Interviewer: The target is a bacterial zinc-ribbon domain-containing protein.

Target sequence: MKPCRECQAQISEQALTCPQCGAPYPARTSWDGWGFEYKSSLMIAGLPLVHIAFKYRPNRRPVLAKGVIAIGQFGYGVICISQVGVGLISLSQFTLAGFALAQFAVAYSLVAQFGIYWAEGRGQWVFKFAELLGF

Starting minibinder: PSKEDVLNTLLLFYGDDEKGEKLKKQLREQAKKIDDVNELAAIVLAALQNYSPDDPGKPIAAVIAVNMMFIFN

Designer: All structures and binding outcomes here are predicted by computation, and none is measured in a laboratory.

Interviewer: The first design changes binder Phe70 to Leu and Ile71 to Arg. Between them, the original residues cover target Gln83, Leu91, Ser92 and Gln93. What happens?

Designer: The pair comes out far behind in the prediction, so the starting design remains the incumbent. No reliable binding pose emerges. Placing a charge beside target Leu91 may be costly, as may losing the aromatic ring, but the two effects cannot be separated.

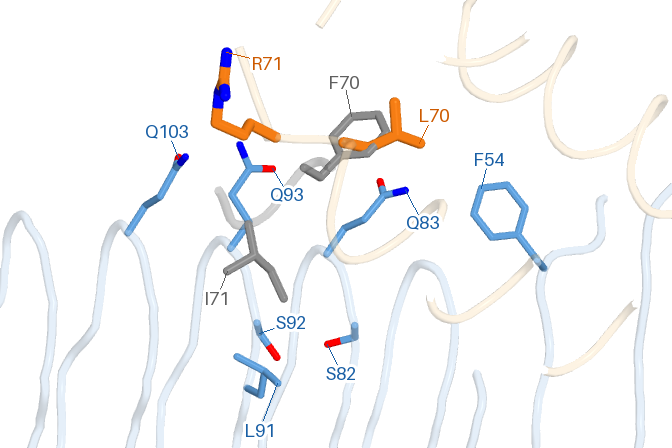
Binder Phe70 to Leu and Ile71 to Arg are overlaid on the earlier pose, with old side chains gray, new ones orange, and target residues including Gln83, Leu91 and Gln93 blue. The close-ups each come from a single predicted structure, whose polar contacts are dashed; only those that persist from model to model count as bonds in the text.

Interviewer: Binder Gln49 rests against target Phe36. What about Gln49 to Lys?

Designer: The prediction puts it about level with the incumbent, and Gln stays. Lys also rests on Phe36, probably because both side chains have a stretch of carbon that can lie against the ring.

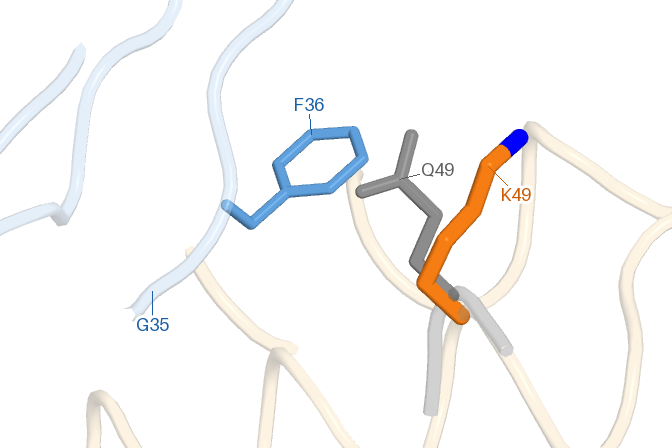
Binder Gln49 to Lys is shown beside target Gly35 and Phe36.

Interviewer: Binder Asn67 hydrogen-bonds to the backbone of target Gly72 and Ile81 and touches Ser82. How does Asn67 to Phe fare?

Designer: It falls far behind in the prediction and is dropped. The binder can no longer be placed with confidence. My inference is that a bulky, rigid ring fits poorly so close to the target's backbone.

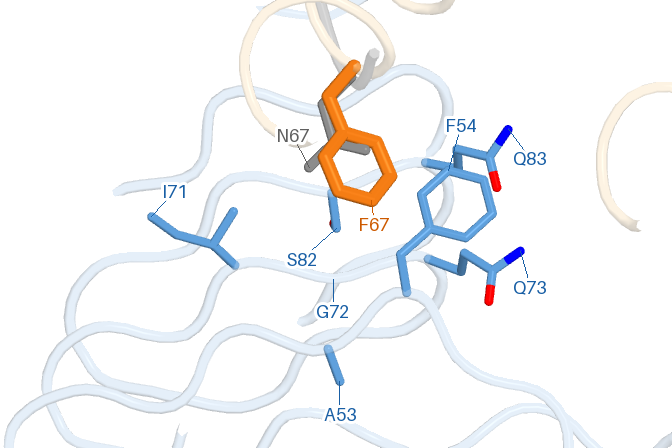
Binder Asn67 to Phe appears among target Phe54, Gly72, Ser82 and Gln83.

Interviewer: And binder Phe72 to Tyr? That residue, at the end of helix 4, only grazes target Gln103.

Designer: That design comes out behind in the prediction, so Phe stays. Tyr brushes target Leu101 and Gln103, while binder Phe70 loses its backbone hydrogen bond to Gln103. The added hydroxyl may shift the helix end without finding a useful partner.

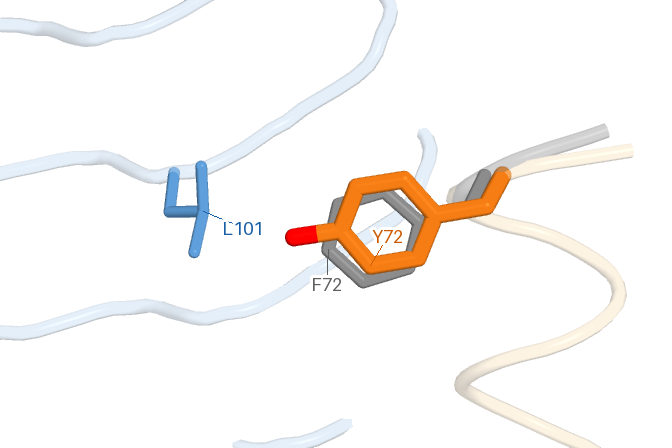
Binder Phe72 to Tyr is shown near target Leu101, with the old binder overlaid on the new pose.

Interviewer: Binder Ile64 makes only faint contact with the target's Ile71. What does Ile64 to Lys do?

Designer: It leaves the design far behind in the prediction, and the incumbent stands. There is no dependable pose to inspect. Even a lightly touching residue can have nonpolar surroundings, where Lys might give up water without gaining a partner for its charge.

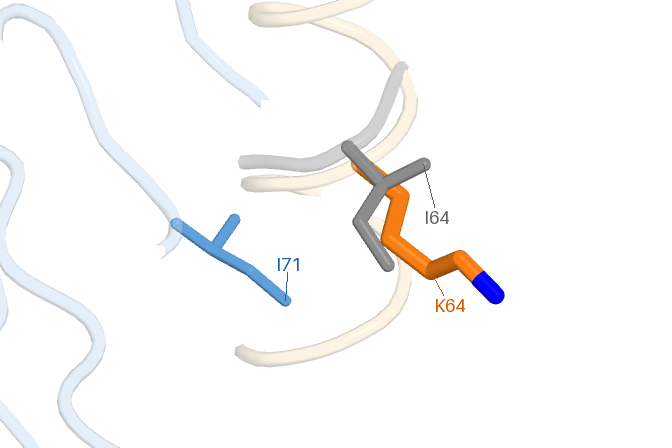
Binder Ile64 to Lys is overlaid on the earlier pose beside target Ile71.

Interviewer: In helix 3, binder Ala41 sits against target Phe54. What about Ala41 to Trp?

Designer: Trp comes out far behind in the prediction and is discarded. The complex has no convincing arrangement. A methyl group probably lets the helix lie close to Phe54, in a space too tight for an indole ring.

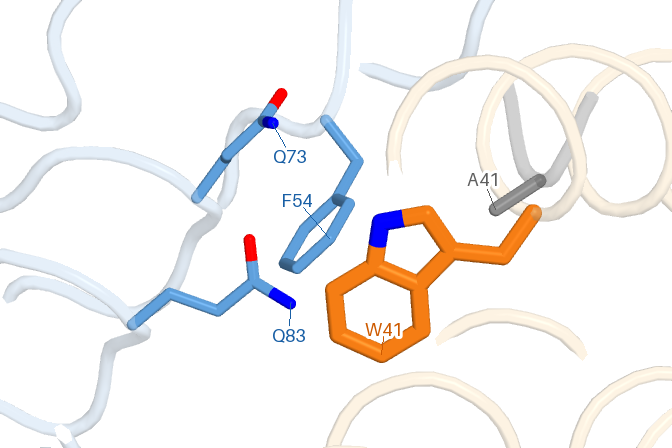
Binder Ala41 to Trp is drawn with target Phe54, Gln73 and Gln83.

Interviewer: Next come binder Asn67 to Glu and Asn73 to Gln together. Asn67 contacts target Gly72, Ile81 and Ser82, and the backbone of Asn73 hydrogen-bonds to target Gln103.

Designer: This design comes out ahead in the prediction and becomes the incumbent, with both changes kept. Glu67 lies against target Phe54, Gly72 and Ser82 and hydrogen-bonds to the backbone of Gln83. Binder Gln73 hardly touches the target, and binder Phe70 and Ile71 lose contact with target Gln93. Glu's longer reach may help, but neither change can take the credit alone.

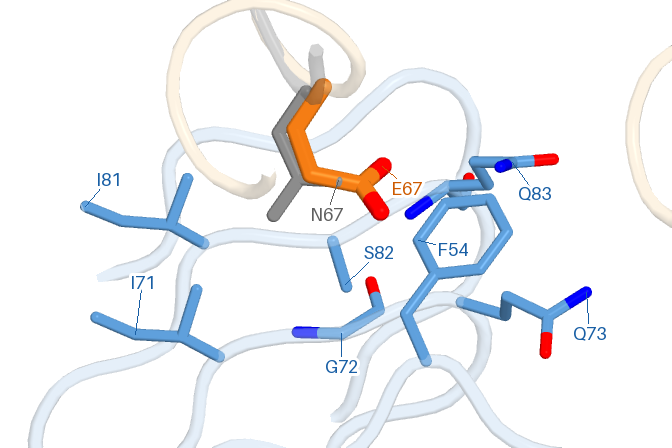
Binder Asn67 to Glu is shown with target Phe54, Gly72, Ser82 and Gln83.

Interviewer: Binder Ala46, in helix 3, touches target Tyr25 and Gly35. How does Ala46 to Asp do?

Designer: The prediction puts it far ahead, making it the new incumbent. Asp forms a salt bridge with target Arg28, meets Trp34 and Gly35, and hydrogen-bonds to the Gly35 backbone. Binder Gln49 gains a bond to that backbone too, and some nearby packing shifts. A short carboxylate seems to suit polar partners that a methyl group cannot satisfy.

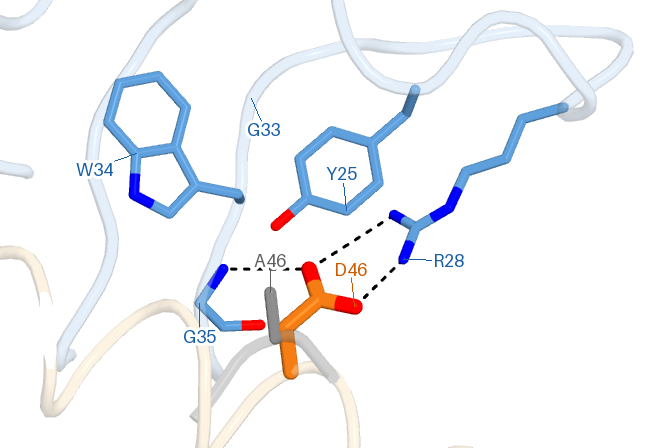
Binder Ala46 to Asp appears with target Tyr25, Arg28, Trp34 and Gly35.

Interviewer: In this incumbent, binder Gln30 in helix 2 leans on target Leu16. What about Gln30 to Ile?

Designer: Ile comes out ahead in the prediction and is carried forward. It contacts target Leu16 and Thr17, and binder Leu23 and Gln26 now engage Leu16 as well. A nonpolar side chain probably seats the helix better on this loop. Among the contacts lost is the salt bridge from binder Asp46, which suggests that the bridge is not essential.

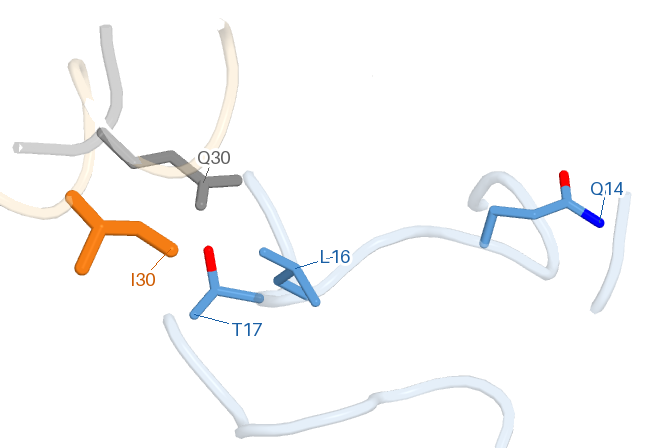
Binder Gln30 to Ile is shown beside target Gln14, Leu16 and Thr17.

Interviewer: Now take binder Glu39 to Trp with Glu67 to Thr. Glu39 forms a salt bridge with target Arg60. Glu67 touches target Phe54, Gly72 and Ser82 and hydrogen-bonds to the target's Gln73 and Gln83.

Designer: Together they finish roughly level in the prediction, and neither is kept. Trp39 lies against target Trp34, Tyr56 and Arg60, while Thr67 meets Ile81 and Ser82. New packing might offset the lost polar contacts, or both changes might matter little.

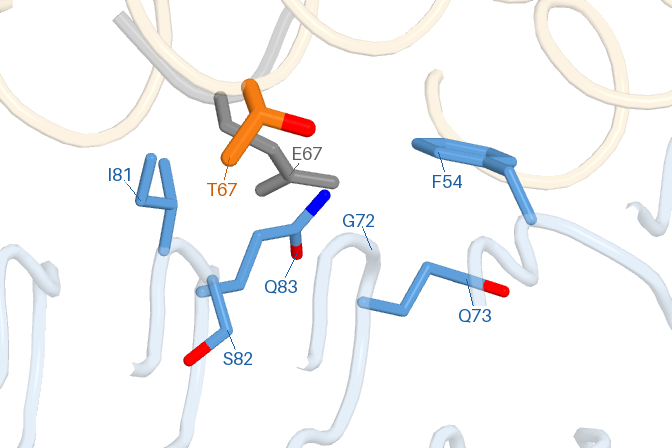
Binder Glu67 to Thr is drawn with target Phe54, Ile81, Ser82 and Gln83.

Interviewer: What about binder Glu67 to Ala alone, starting from that same packing and those hydrogen bonds?

Designer: The prediction is about unchanged, and Glu stays. Ala touches only target Ser82. Glu's hydrogen bonds therefore seem to bring little net benefit, perhaps because they barely repay the cost of removing its charge from water.

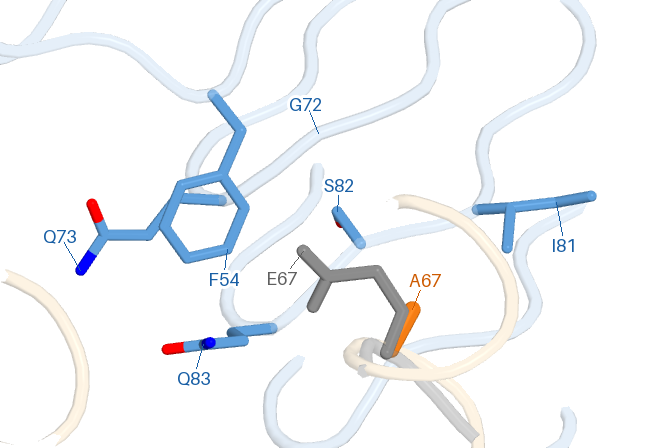
Binder Glu67 to Ala appears among target Gly72, Gln73, Ser82 and Gln83.

Interviewer: And binder Glu67 to Trp, again replacing the residue that reaches target Phe54, Gln73 and Gln83?

Designer: Trp comes out behind in the prediction, so Glu remains. The new residue contacts target Ile81, Ser82 and Leu91, with hydrogen bonds to the backbone of the latter two. However, binder Val63 loses target Phe54, and binder Met68 loses Leu91. The large ring apparently makes its contacts at its neighbors' expense.

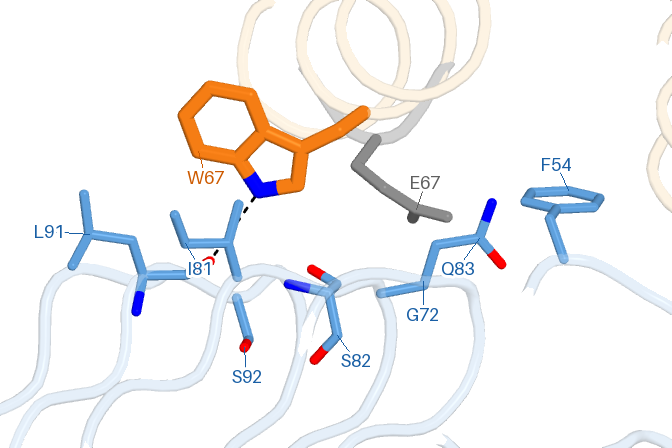
Binder Glu67 to Trp is shown with target Phe54, Ile81, Ser82 and Leu91.

Interviewer: Binder Asn50, in helix 3, hydrogen-bonds to target Tyr25 and Arg28. What follows from Asn50 to Trp?

Designer: It runs about even with the incumbent in the prediction and is not adopted. Trp rests on target Gln14, Leu16 and Tyr25, seemingly trading hydrogen bonds for packing of similar worth.

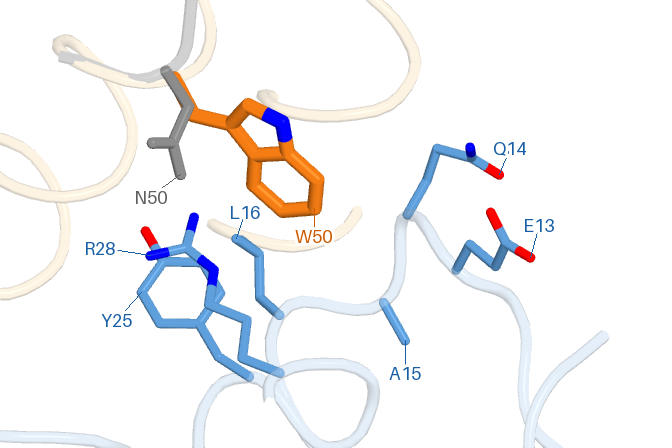
Binder Asn50 to Trp is drawn beside target Gln14, Leu16, Tyr25 and Arg28.

Interviewer: Another design pairs binder Gln26 to Ala with Gln73 to Asn. Gln26 touches target Leu16 and hydrogen-bonds to the backbone of Gln14 and Leu16. Binder Gln73 just skims target Gln93 and Gln103.

Designer: The pair lands behind in the prediction, and both glutamines stay. Ala26 scarcely reaches Leu16, Asn73 scarcely reaches Gln103, and binder Ala47 loses its contact with Leu16. Losing the bonds to the target's loop is a plausible cause, though neither change is tested alone.

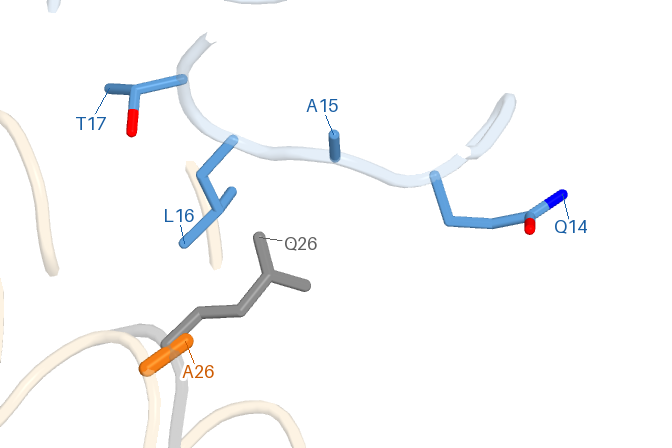
Binder Gln26 to Ala appears with target Gln14, Ala15, Leu16 and Thr17.

Interviewer: Binder Ala42 nestles among target Trp34, Phe54 and Tyr56, and its backbone hydrogen-bonds to that of Gly35. How about Ala42 to Asp?

Designer: In the prediction it comes out far behind, so Ala stays. Asp keeps the backbone bond and adds a hydrogen bond to target Gln73, but loses Tyr56. Binder Asn38 also comes away from Phe54 and Tyr56. Burying a larger, charged group among aromatic rings probably costs more than the new bond returns.

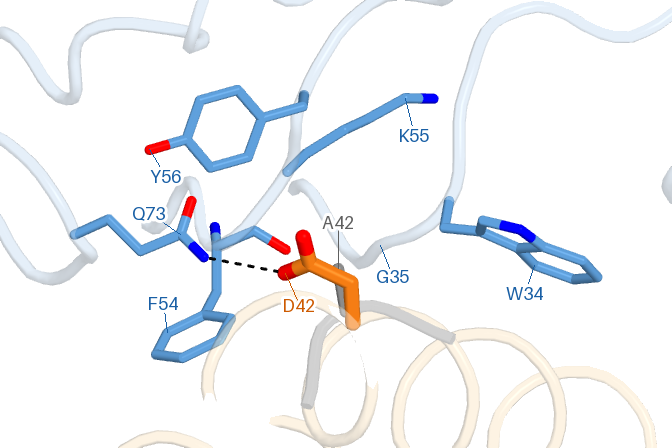
Binder Ala42 to Asp is shown among target Trp34, Gly35, Phe54, Tyr56 and Gln73.

Interviewer: Binder Gln49 now bonds to the backbone of target Gly35 as well as touching Phe36. What does Gln49 to Arg give?

Designer: The prediction is close to a tie, and Gln is retained. Arg keeps the Phe36 contact without the hydrogen bond. As with Lys, a long side chain lying on the ring appears sufficient.

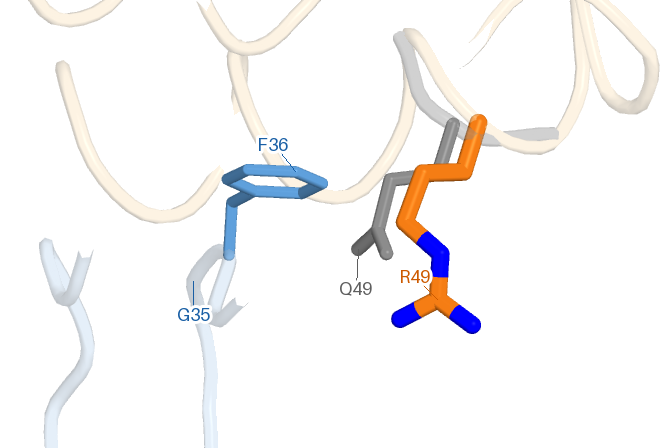
Binder Gln49 to Arg is drawn with target Gly35 and Phe36.

Interviewer: What about binder Ile43 to Lys with Val63 to Asp? Ile43 contacts target Trp34, and Val63 contacts target Ile52 and Phe54.

Designer: That design ends up far behind in the prediction and is set aside. It yields no trustworthy pose. Both changes put charge against nonpolar surface, so either or both could be responsible.

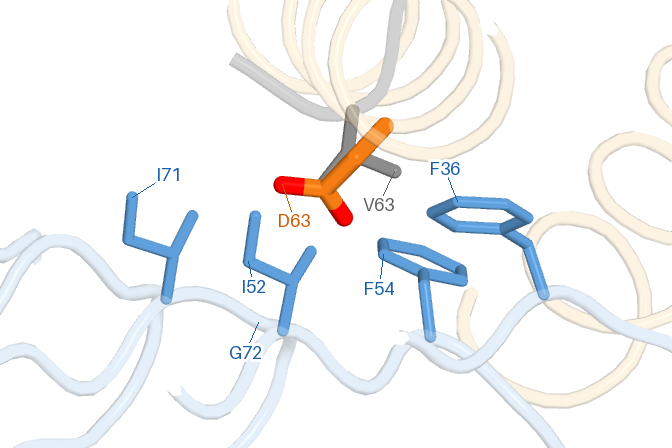
Binder Val63 to Asp is overlaid on the earlier pose near target Phe36, Ile52 and Phe54.

Interviewer: Binder Asn38 lies against target Phe54, Tyr56 and Gln73 and hydrogen-bonds to Gln83. How does Asn38 to Leu compare?

Designer: Leu comes out behind in the prediction, and Asn stays. Leu touches Tyr56 and Gln83 but gives up the other contacts, and binder Glu67 loses Phe54 and its bond to the backbone of target Gln73. This border between aromatic and polar residues seems to prefer a compact amide.

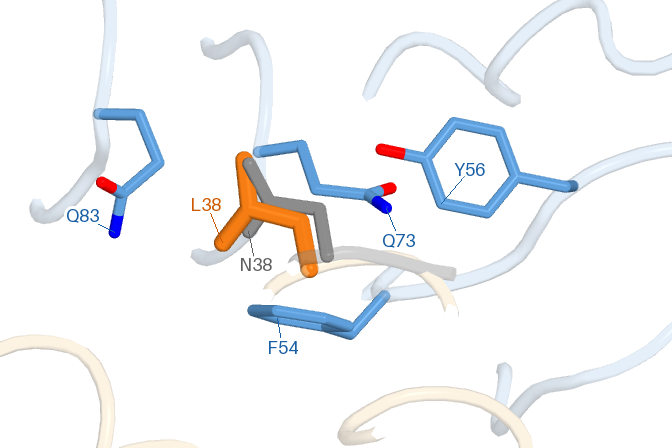
Binder Asn38 to Leu appears with target Phe54, Tyr56, Gln73 and Gln83.

Interviewer: Which design is best overall?

Designer: It is the incumbent carrying Gln30 to Ile, Ala46 to Asp, Asn67 to Glu and Asn73 to Gln. It comes out far ahead of the start in the prediction, with a confidently modelled interface.

Final sequence: PSKEDVLNTLLLFYGDDEKGEKLKKQLREIAKKIDDVNELAAIVLDALQNYSPDDPGKPIAAVIAVEMMFIFQ

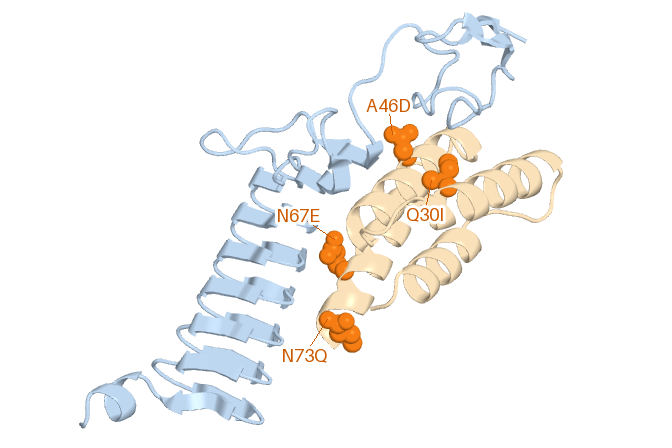
The whole final complex shows the target in pale blue and the binder in pale orange, with side chains that differ from the start as orange spheres.

Interviewer: What does this target want from a binder?

Designer: The predictions favor close, nonpolar packing of helices 3 and 4 across the target's strands, especially Trp34, Phe36, Ile52, Phe54 and Tyr56. On the binder, that means small residues at 41 and 42 and a hydrophobic one at 64. Binder Ile43, Val63, Phe70 and Ile71 also look worth keeping, although that evidence comes from paired changes.

Around this core, they favor binder Asp46 beside target Tyr25 and Gly35, which gives the largest predicted gain. They also favor binder Ile30 against target Leu16, binder Asn38 by target Gln83, and possibly binder Gln26 bonding to the target's loop. Binder position 49 accepts other long polar side chains, 50 accepts Trp, and 67 does about as well with Ala as with Glu.

The predictions argue against charge in the nonpolar core, bulky rings at binder positions 41 and 67, and Tyr at 72. A new contact seems most useful when the surrounding residues can stay well seated on the target.